Engineer: The binder covers a mostly helical surface of small, acid-soluble spore protein I from Paenibacillaceae, along with a short loop.

The target is: MNTIDLRQAIITRVKDKSNEELTDIIQDSIGSDERALPGLGVLFEMIWQDSSASDQSRMVNSLHQHLHTDSGAPESGLGHS

The starting antibody Fv is: VH: QVQLQQSGGGLVQPGGSMKIFCAASGFPRKQNPMDWVRQSPEKGLEWVAEIFDLLGELETYYAESVKGRFTITRDDSKSRMSLQMNSLRAEDTGIYYCSGYRYGNSYWGQGTTVTVSS VL: DIQLTQTPLSLPVSLGDQASISCRSSQSLDPYDGGSSLHWYLQKPGQSPKLLIYKFTNRASGVPDRFSGSGSGTDFTLKISSVEAEDLGVYFCSQSQDGITFGGGTKLEIK

Predicted structure:
């Protein structure tokens, strides 16, 4: 991936995806390879920019709570049981 | 049981073609990325190719020694990865492993032997 | 291409000994570069390789704490604090910073 065009490359890849497809993209990227992390960052940036102050506070609270558990890494439980 | 089950392989003459397969079963999510690694007495372990779904776009990568001759593909509906090998050479002989990575976990198939010999 | 040189090629031990295996890279490996950089595998006879250590120091799932990885720059070490019979086999280091390459292997075997 060319870092000069990262935001545009990610927007182009996901622009026409359904909510179900976007969910799959995010879930398939979690825990896979660090090459996906910059792109996940772009997705988070877009979500953040379109979120209310209340939703932003909820996201930060969730992050803070995650950082203060003993997990530290996404569980494969993002998949099915 | 989670596992990568390989199939295909065997004897082929130089210049010939062969396709080998790697099927994933028992995984809660698809393995991403997935790789082919081969092993021979002469060169040891040698990475061959990788397929990676990077945020909804399939990307493929090849070692220089196989670029233009090998093609890696993946059929997510069957949880199966394939390696099409064309213009085979004696130095392509070896045991081919597929492998998958997930944070903190690595999975390898059992290996399939490809022998390129007259 | 990043070349990995392992030493020794063969490491005879008695059960219970500490073992130390070296991997040297032709270029510095940076833990903050995109993608995982240096890993260790064990291959037992007749089996496929199995991941032991990923990203320099992290033990893979199910790997006993007698295995540890260390090092930085171009010099890396896998240590086994007390060798057990199940640890015998060939150990490989691998880098994933620029393409993927493997070391030549170190055979851990009984004296």
């Amino acid at each position: 991936m060319n870092t000069i065009d990262l935001r545009q490359a990610i927007i182009t890849r996901v622009k026409d995806k359904s909510n179900e497809e976007l969910t799959d993209i995010i879930q398939d990227s979690i825990g896979s390879d660090e090459r996906a992390l910059p792109g996940l960052g772009v997705l988070f940036e877009m979500i953040w920019q379109d979120s209310s102050a209340s939703d932003q506070s909820r996201m930060v609270n969730s992050l803070h709570q995650h950082l203060h558990t003993d997990s530290g890494a996404p569980e494969s439980g993002l998949g099915h049981s | 049981q989670v596992q990568l089950q390989q199939s295909g392989g065997g004897l082929v003459q130089p210049g010939g073609s062969m396709k080998i397969f790697c099927a994933a079963s028992g995984f809660p999510r698809k393995q991403n990325p997935m790789d082919w690694v081969r092993q021979s007495p002469e060169k040891g372990l040698e990475w061959v190719a990788e397929i990676f779904d990077l945020l909804g776009e399939l990307e493929t990568y090849y070692a220089e020694s196989v670029k233009g001759r090998f093609t890696i593909t993946r059929d997510d509906s069957k949880s199966r990865m394939s390696l099409q090998m064309n213009s085979l050479r004696a130095e392509d002989t070896g045991i081919y492993y597929c492998s998958g990575y997930r944070y903190g976990n690595s999975y390898w198939g059992q290996g399939t032997t490809v022998t390129v010999s007259s | 291409d990043i070349q990995l040189t392992q030493t020794p090629l063969s490491l005879p031990v008695s059960l219970g000994d500490q073992a130390s295996i070296s991997c040297r890279s032709s270029q510095s490996l940076d833990p903050y570069d995109g993608g995982s950089s240096l890993h260790w595998y064990l291959q037992k006879p007749g089996q496929s390789p199995k991941l032991l250590i990923y990203k320099f120091t992290n033990r893979a799932s199910g790997v006993p704490d007698r295995f540890s990885g260390s090092g930085s720059g171009t010099d890396f070490t896998l240590k086994i604090s007390s060798v057990e019979a199940e640890d015998l086999g060939v150990y490989f280091c691998s880098q994933s910073q620029d393409g993927i390459t493997f070391g030549g292997g170190t055979k851990l075997e009984i004296k």

Analyst: Binding effects and structures here are all model predictions, never measurements. Numbering is sequential along each chain. Antibody residues are marked heavy or light, and the rest are the target's. The template is the best design so far.

Engineer: The first step is heavy L54Y + Y103N. The leucine touches A36 and hydrogen-bonds to R13 through its backbone; the tyrosine rests on G31, with a backbone bond. Claim: this variant binds better. Agree or disagree?

Analyst: Agree, it is predicted to bind better and becomes the template. Both backbone bonds survive. Heavy Y54 lies against I10, R13, A36 and G39 and bonds to the G39 backbone, while heavy N103 gives up the packing. The ring's wider reach may help, but the changes aren't separated.

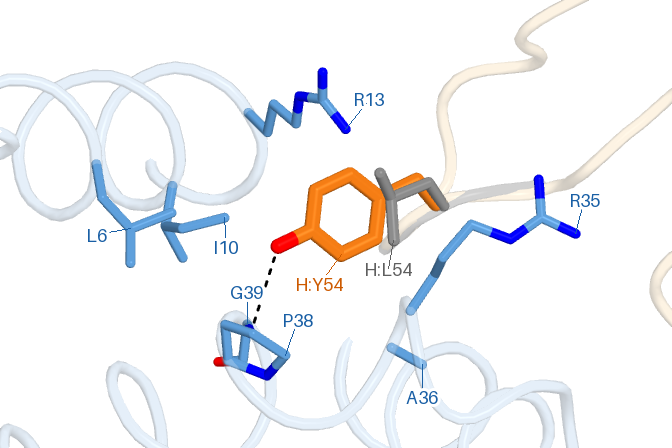
Heavy L54Y near I10, R13, A36 and G39, with the old side chain gray, the new one orange and target residues blue. Each close-up shows one of several predicted models, with close polar atoms joined by dashes; some don't hold up in repeat predictions, and the text doesn't count them.

Engineer: Heavy Y54D replaces that ring against I10 and G39. Will it bind worse?

Analyst: Yes, far worse in the prediction, with no reliable placement on the target. A short, charged side chain probably suits this largely nonpolar patch poorly.

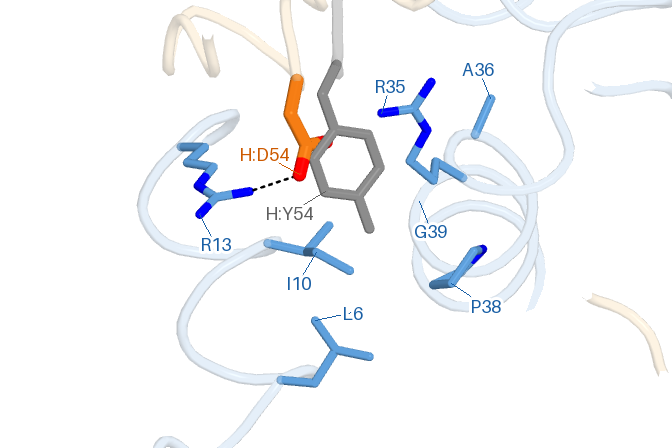
Heavy Y54D near I10, R13 and G39.

Engineer: Heavy L55 touches I10, I25 and G39. What happens to binding with heavy L55I?

Analyst: Predicted binding rises sharply, making this the template. Isoleucine trades I25 for L40 and L43. Branching nearer the backbone apparently fits this hydrophobic surface better.

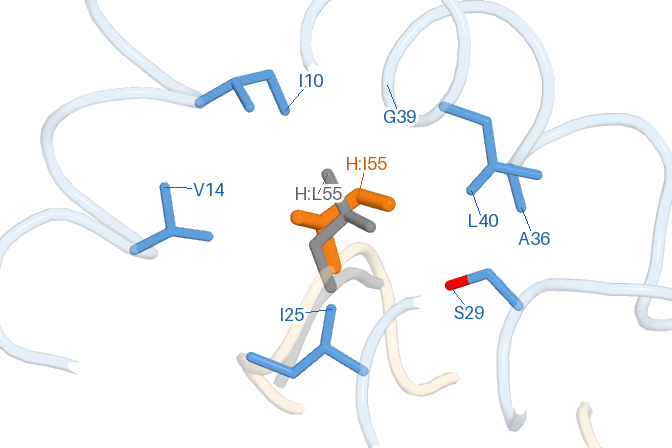
Heavy L55I near I10, I25, G39 and L40.

Engineer: Heavy N32 sits against S32 and shares a backbone hydrogen bond with D33. Does heavy N32E improve or worsen binding?

Analyst: It greatly worsens computed binding. Glutamate makes no lasting contact, and heavy R29 loses its bond to Q27. The longer, acidic side chain may unsettle the loop beside D28 and D33.

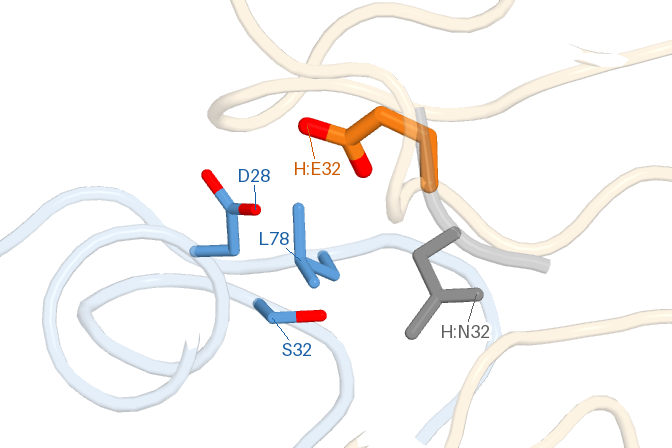
Heavy N32E near D28 and S32.

Engineer: Heavy E50 forms a salt bridge with R35, and heavy Y54 spans the patch from I10 to G39. Which way does heavy E50V + Y54R shift affinity?

Analyst: Expected affinity drops steeply, and no dependable complex emerges. Losing the bridge or putting positive charge near R13 and R35 could each be responsible.

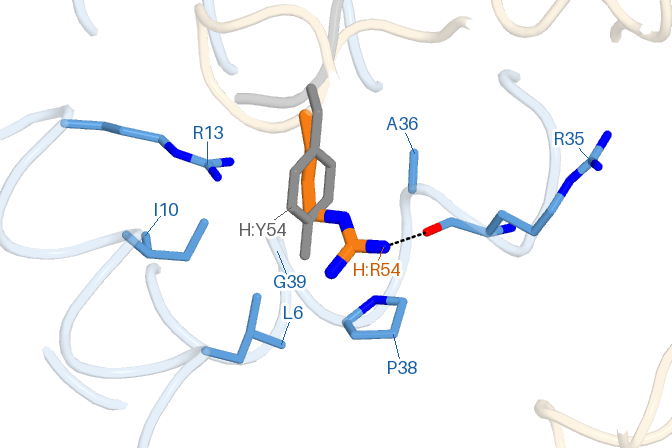
Heavy Y54R near R13, R35 and G39.

Engineer: Heavy N32P + I55L alters the residue bonded to D33 and the one touching L40 and L43. Is this a poorer binder?

Analyst: Yes, much poorer as modelled, with its position uncertain. Leucine undoes an earlier gain, and proline lacks a backbone NH, which may compound the loss.

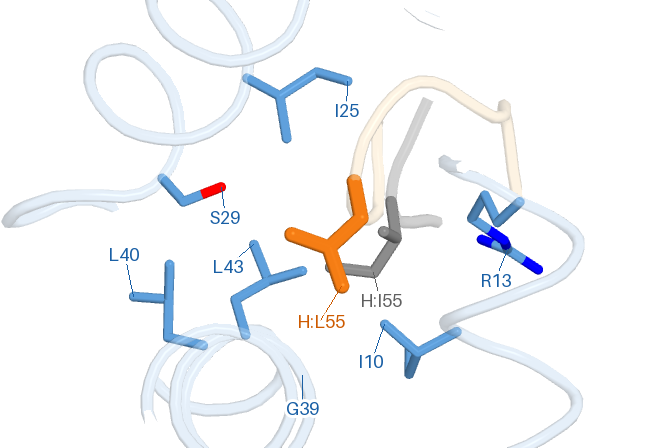
Heavy I55L near I10, L40 and L43.

Engineer: Heavy P33 touches D33, and heavy Y54 bonds to the G39 backbone. Claim: heavy P33R + Y54W beats the template. Agree or disagree?

Analyst: Disagree; predicted binding is worse. Arginine pairs with D33 but approaches the like-charged R35. Tryptophan reaches L6 and the R35 backbone while leaving A36 and G39. Repulsion or excess bulk could explain it.

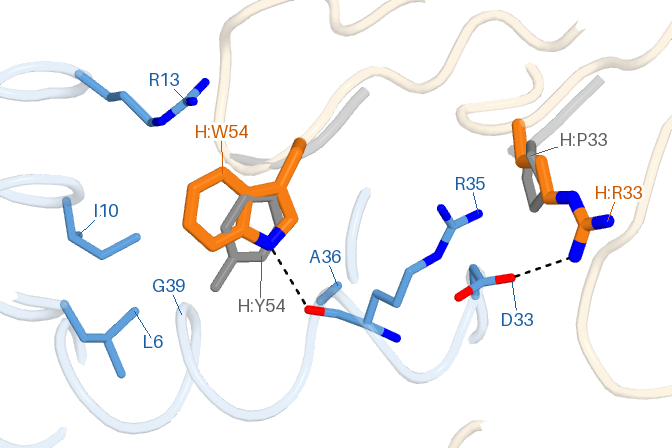
Heavy P33R + Y54W near L6, D33 and R35.

Engineer: Heavy E57 lies against R13 in a salt bridge. Will heavy E57W bind worse?

Analyst: Yes, it is expected to. Tryptophan still touches R13, but the bridge disappears and heavy I55 loses L40. Charge seems more useful here than size.

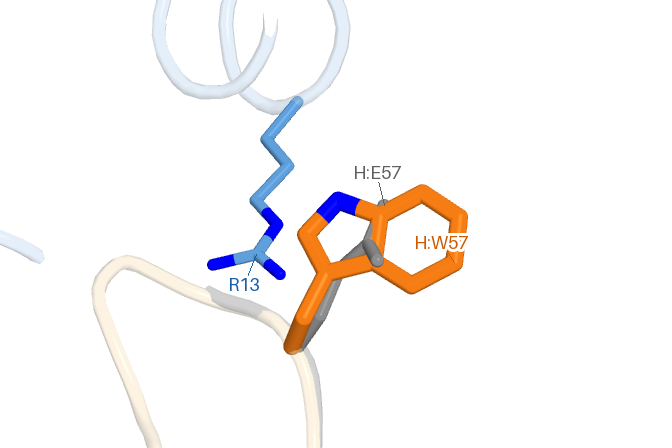
Heavy E57W beside R13.

Engineer: Heavy Y101 rests on S32 and D33, and heavy Y54 covers I10 through to G39. What happens with heavy Y54L + Y101H?

Analyst: Modelled binding goes down. Leucine keeps only A36 and the R13 backbone bond, and histidine has no stable contact. Reduced coverage is a plausible cause, at either site.

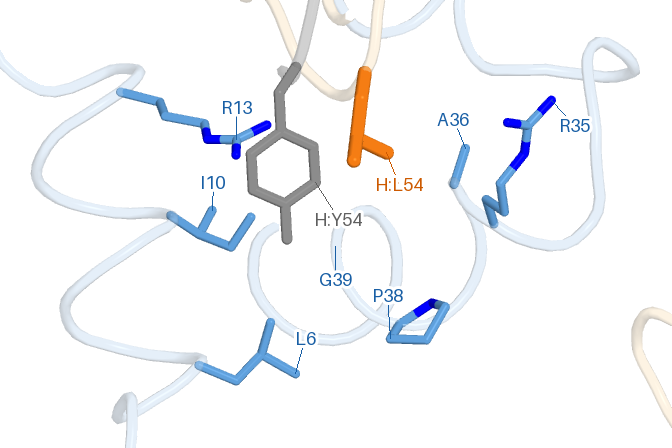
Heavy Y54L near I10, R13 and A36.

Engineer: Heavy F52 touches D33, R35 and A36, and heavy Y54 has its G39 bond. Does heavy F52L + Y54F improve or worsen binding?

Analyst: It worsens predicted binding considerably. Leucine retains just R35. Phenylalanine covers the patch but, lacking the hydroxyl, loses the G39 bond. Either loss could matter.

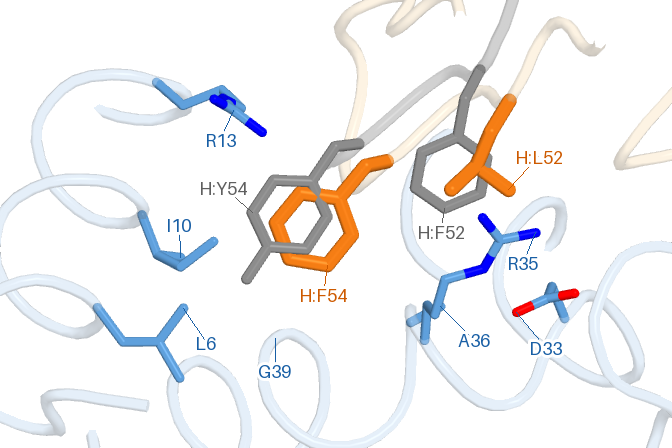
Heavy F52L + Y54F near D33, R35, A36 and G39.

Engineer: Heavy L58 makes no consistent contact, and light G34 grazes E34. Predict the direction for heavy L58N + light G34I.

Analyst: Upward; computed affinity rises, and both enter the template. Light I34 nestles against E34, R35 and P38, while heavy N58 stays clear of the target. The added packing probably helps, though neither change appears alone.

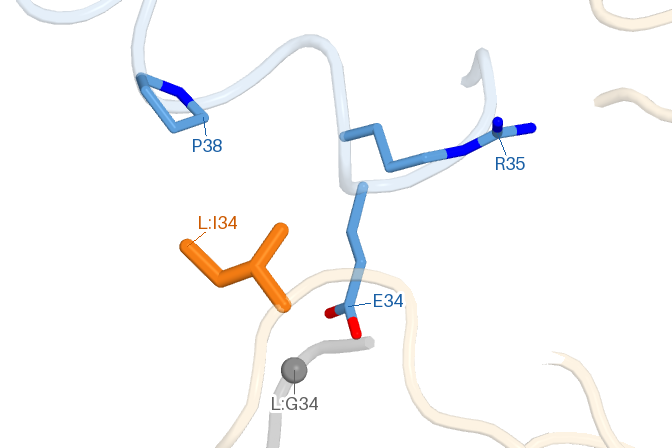
Light G34I near E34, R35 and P38.

Engineer: Light G35 only brushes E34 and R35. Is light G35A a poorer binder?

Analyst: Yes, poorer by prediction. Alanine makes no firm contact, and heavy K30 loses its bridge to D28. The loop may need glycine's flexibility; local contacts explain little.

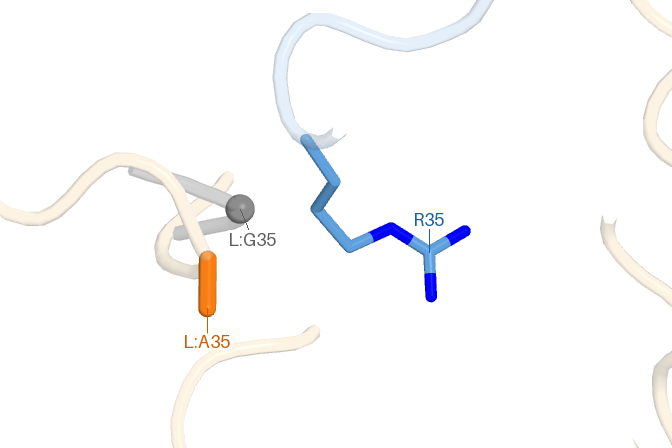
Light G35A beside R35.

Engineer: Heavy N32S + light G35A changes the asparagine against S32 and D33 along with that glycine by R35. Claim: it binds better. Agree or disagree?

Analyst: Disagree; it is modelled as far worse. Neither new residue holds the target, and the heavy E57 bridge to R13 goes. The drop exceeds that of light G35A alone, suggesting asparagine supports the backbone bond to D33.

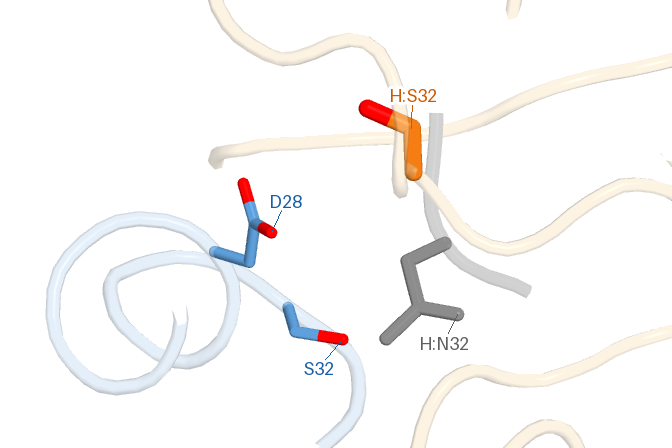
Heavy N32S near D28 and S32.

Engineer: Heavy G56 lightly touches I25. Will heavy G56R bind worse?

Analyst: Yes, predicted binding is much worse. Arginine gains a D24 salt bridge and rests on I25, but heavy K30 loses D28 and heavy N32 loses S32. A large side chain here may push the binder out of position.

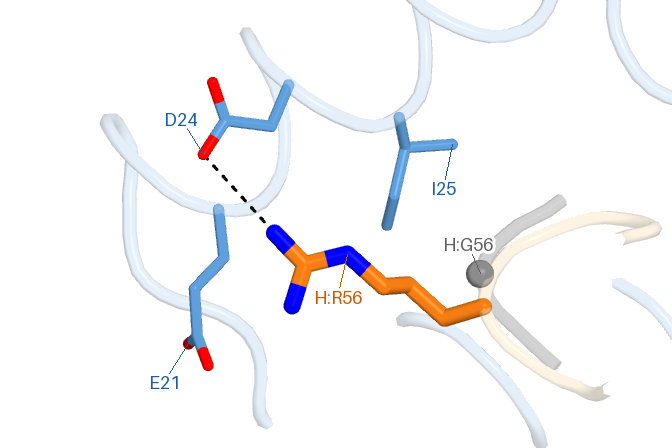
Heavy G56R near D24 and I25.

Engineer: Heavy Y101 lies against S32 and D33. What happens with heavy Y101R?

Analyst: Expected binding stays about level, so the template stands. Arginine bridges to D33, but nearby R35 and the lost ring packing may offset that.

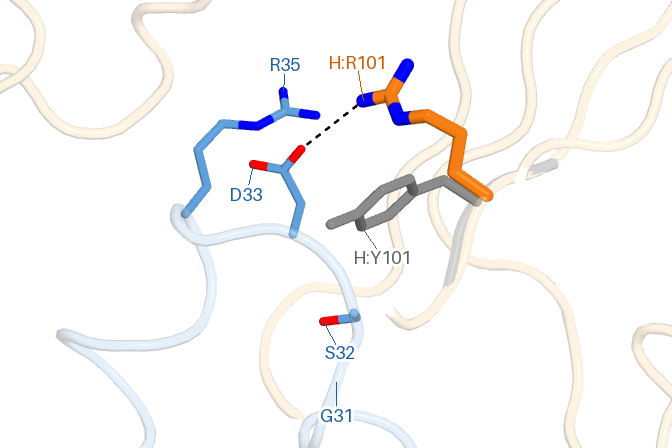
Heavy Y101R near S32, D33 and R35.

Engineer: Which design comes out best?

Analyst: The one carrying heavy L54Y + L55I + L58N + Y103N and light G34I. Its interface is confidently modelled, and it is predicted to bind far better than the start.

Its sequence is: VH: QVQLQQSGGGLVQPGGSMKIFCAASGFPRKQNPMDWVRQSPEKGLEWVAEIFDYIGENETYYAESVKGRFTITRDDSKSRMSLQMNSLRAEDTGIYYCSGYRNGNSYWGQGTTVTVSS VL: DIQLTQTPLSLPVSLGDQASISCRSSQSLDPYDIGSSLHWYLQKPGQSPKLLIYKFTNRASGVPDRFSGSGSGTDFTLKISSVEAEDLGVYFCSQSQDGITFGGGTKLEIK

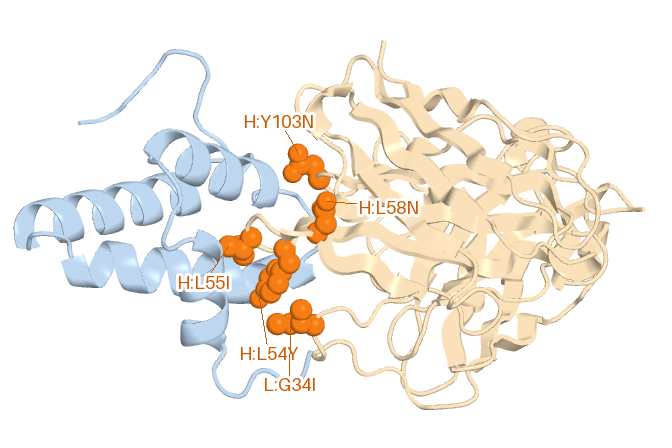
The final complex, with the target pale blue, the binder pale orange and side chains differing from the start as orange spheres.

Engineer: What does this target want from a binder?

Analyst: The predictions favor heavy Y54 reaching the G39 backbone and heavy I55 against I10, L40 and L43. With less direct evidence, they favor an aromatic heavy F52 and a hydrophobic light I34 by R35. Around these, acidic heavy E57 and E59 meet R13, heavy E50 meets R35, basic heavy R29 and K30 meet D28, and light K55 meets E34. Heavy N32, R102 and N103 hold the target's loop through its backbone.

They disfavor charge at heavy 54, replacing heavy N32 or E57, and giving up the glycines at heavy 56 and light 35. A new salt bridge does not by itself raise predicted affinity, particularly beside a like charge or at the cost of existing contacts.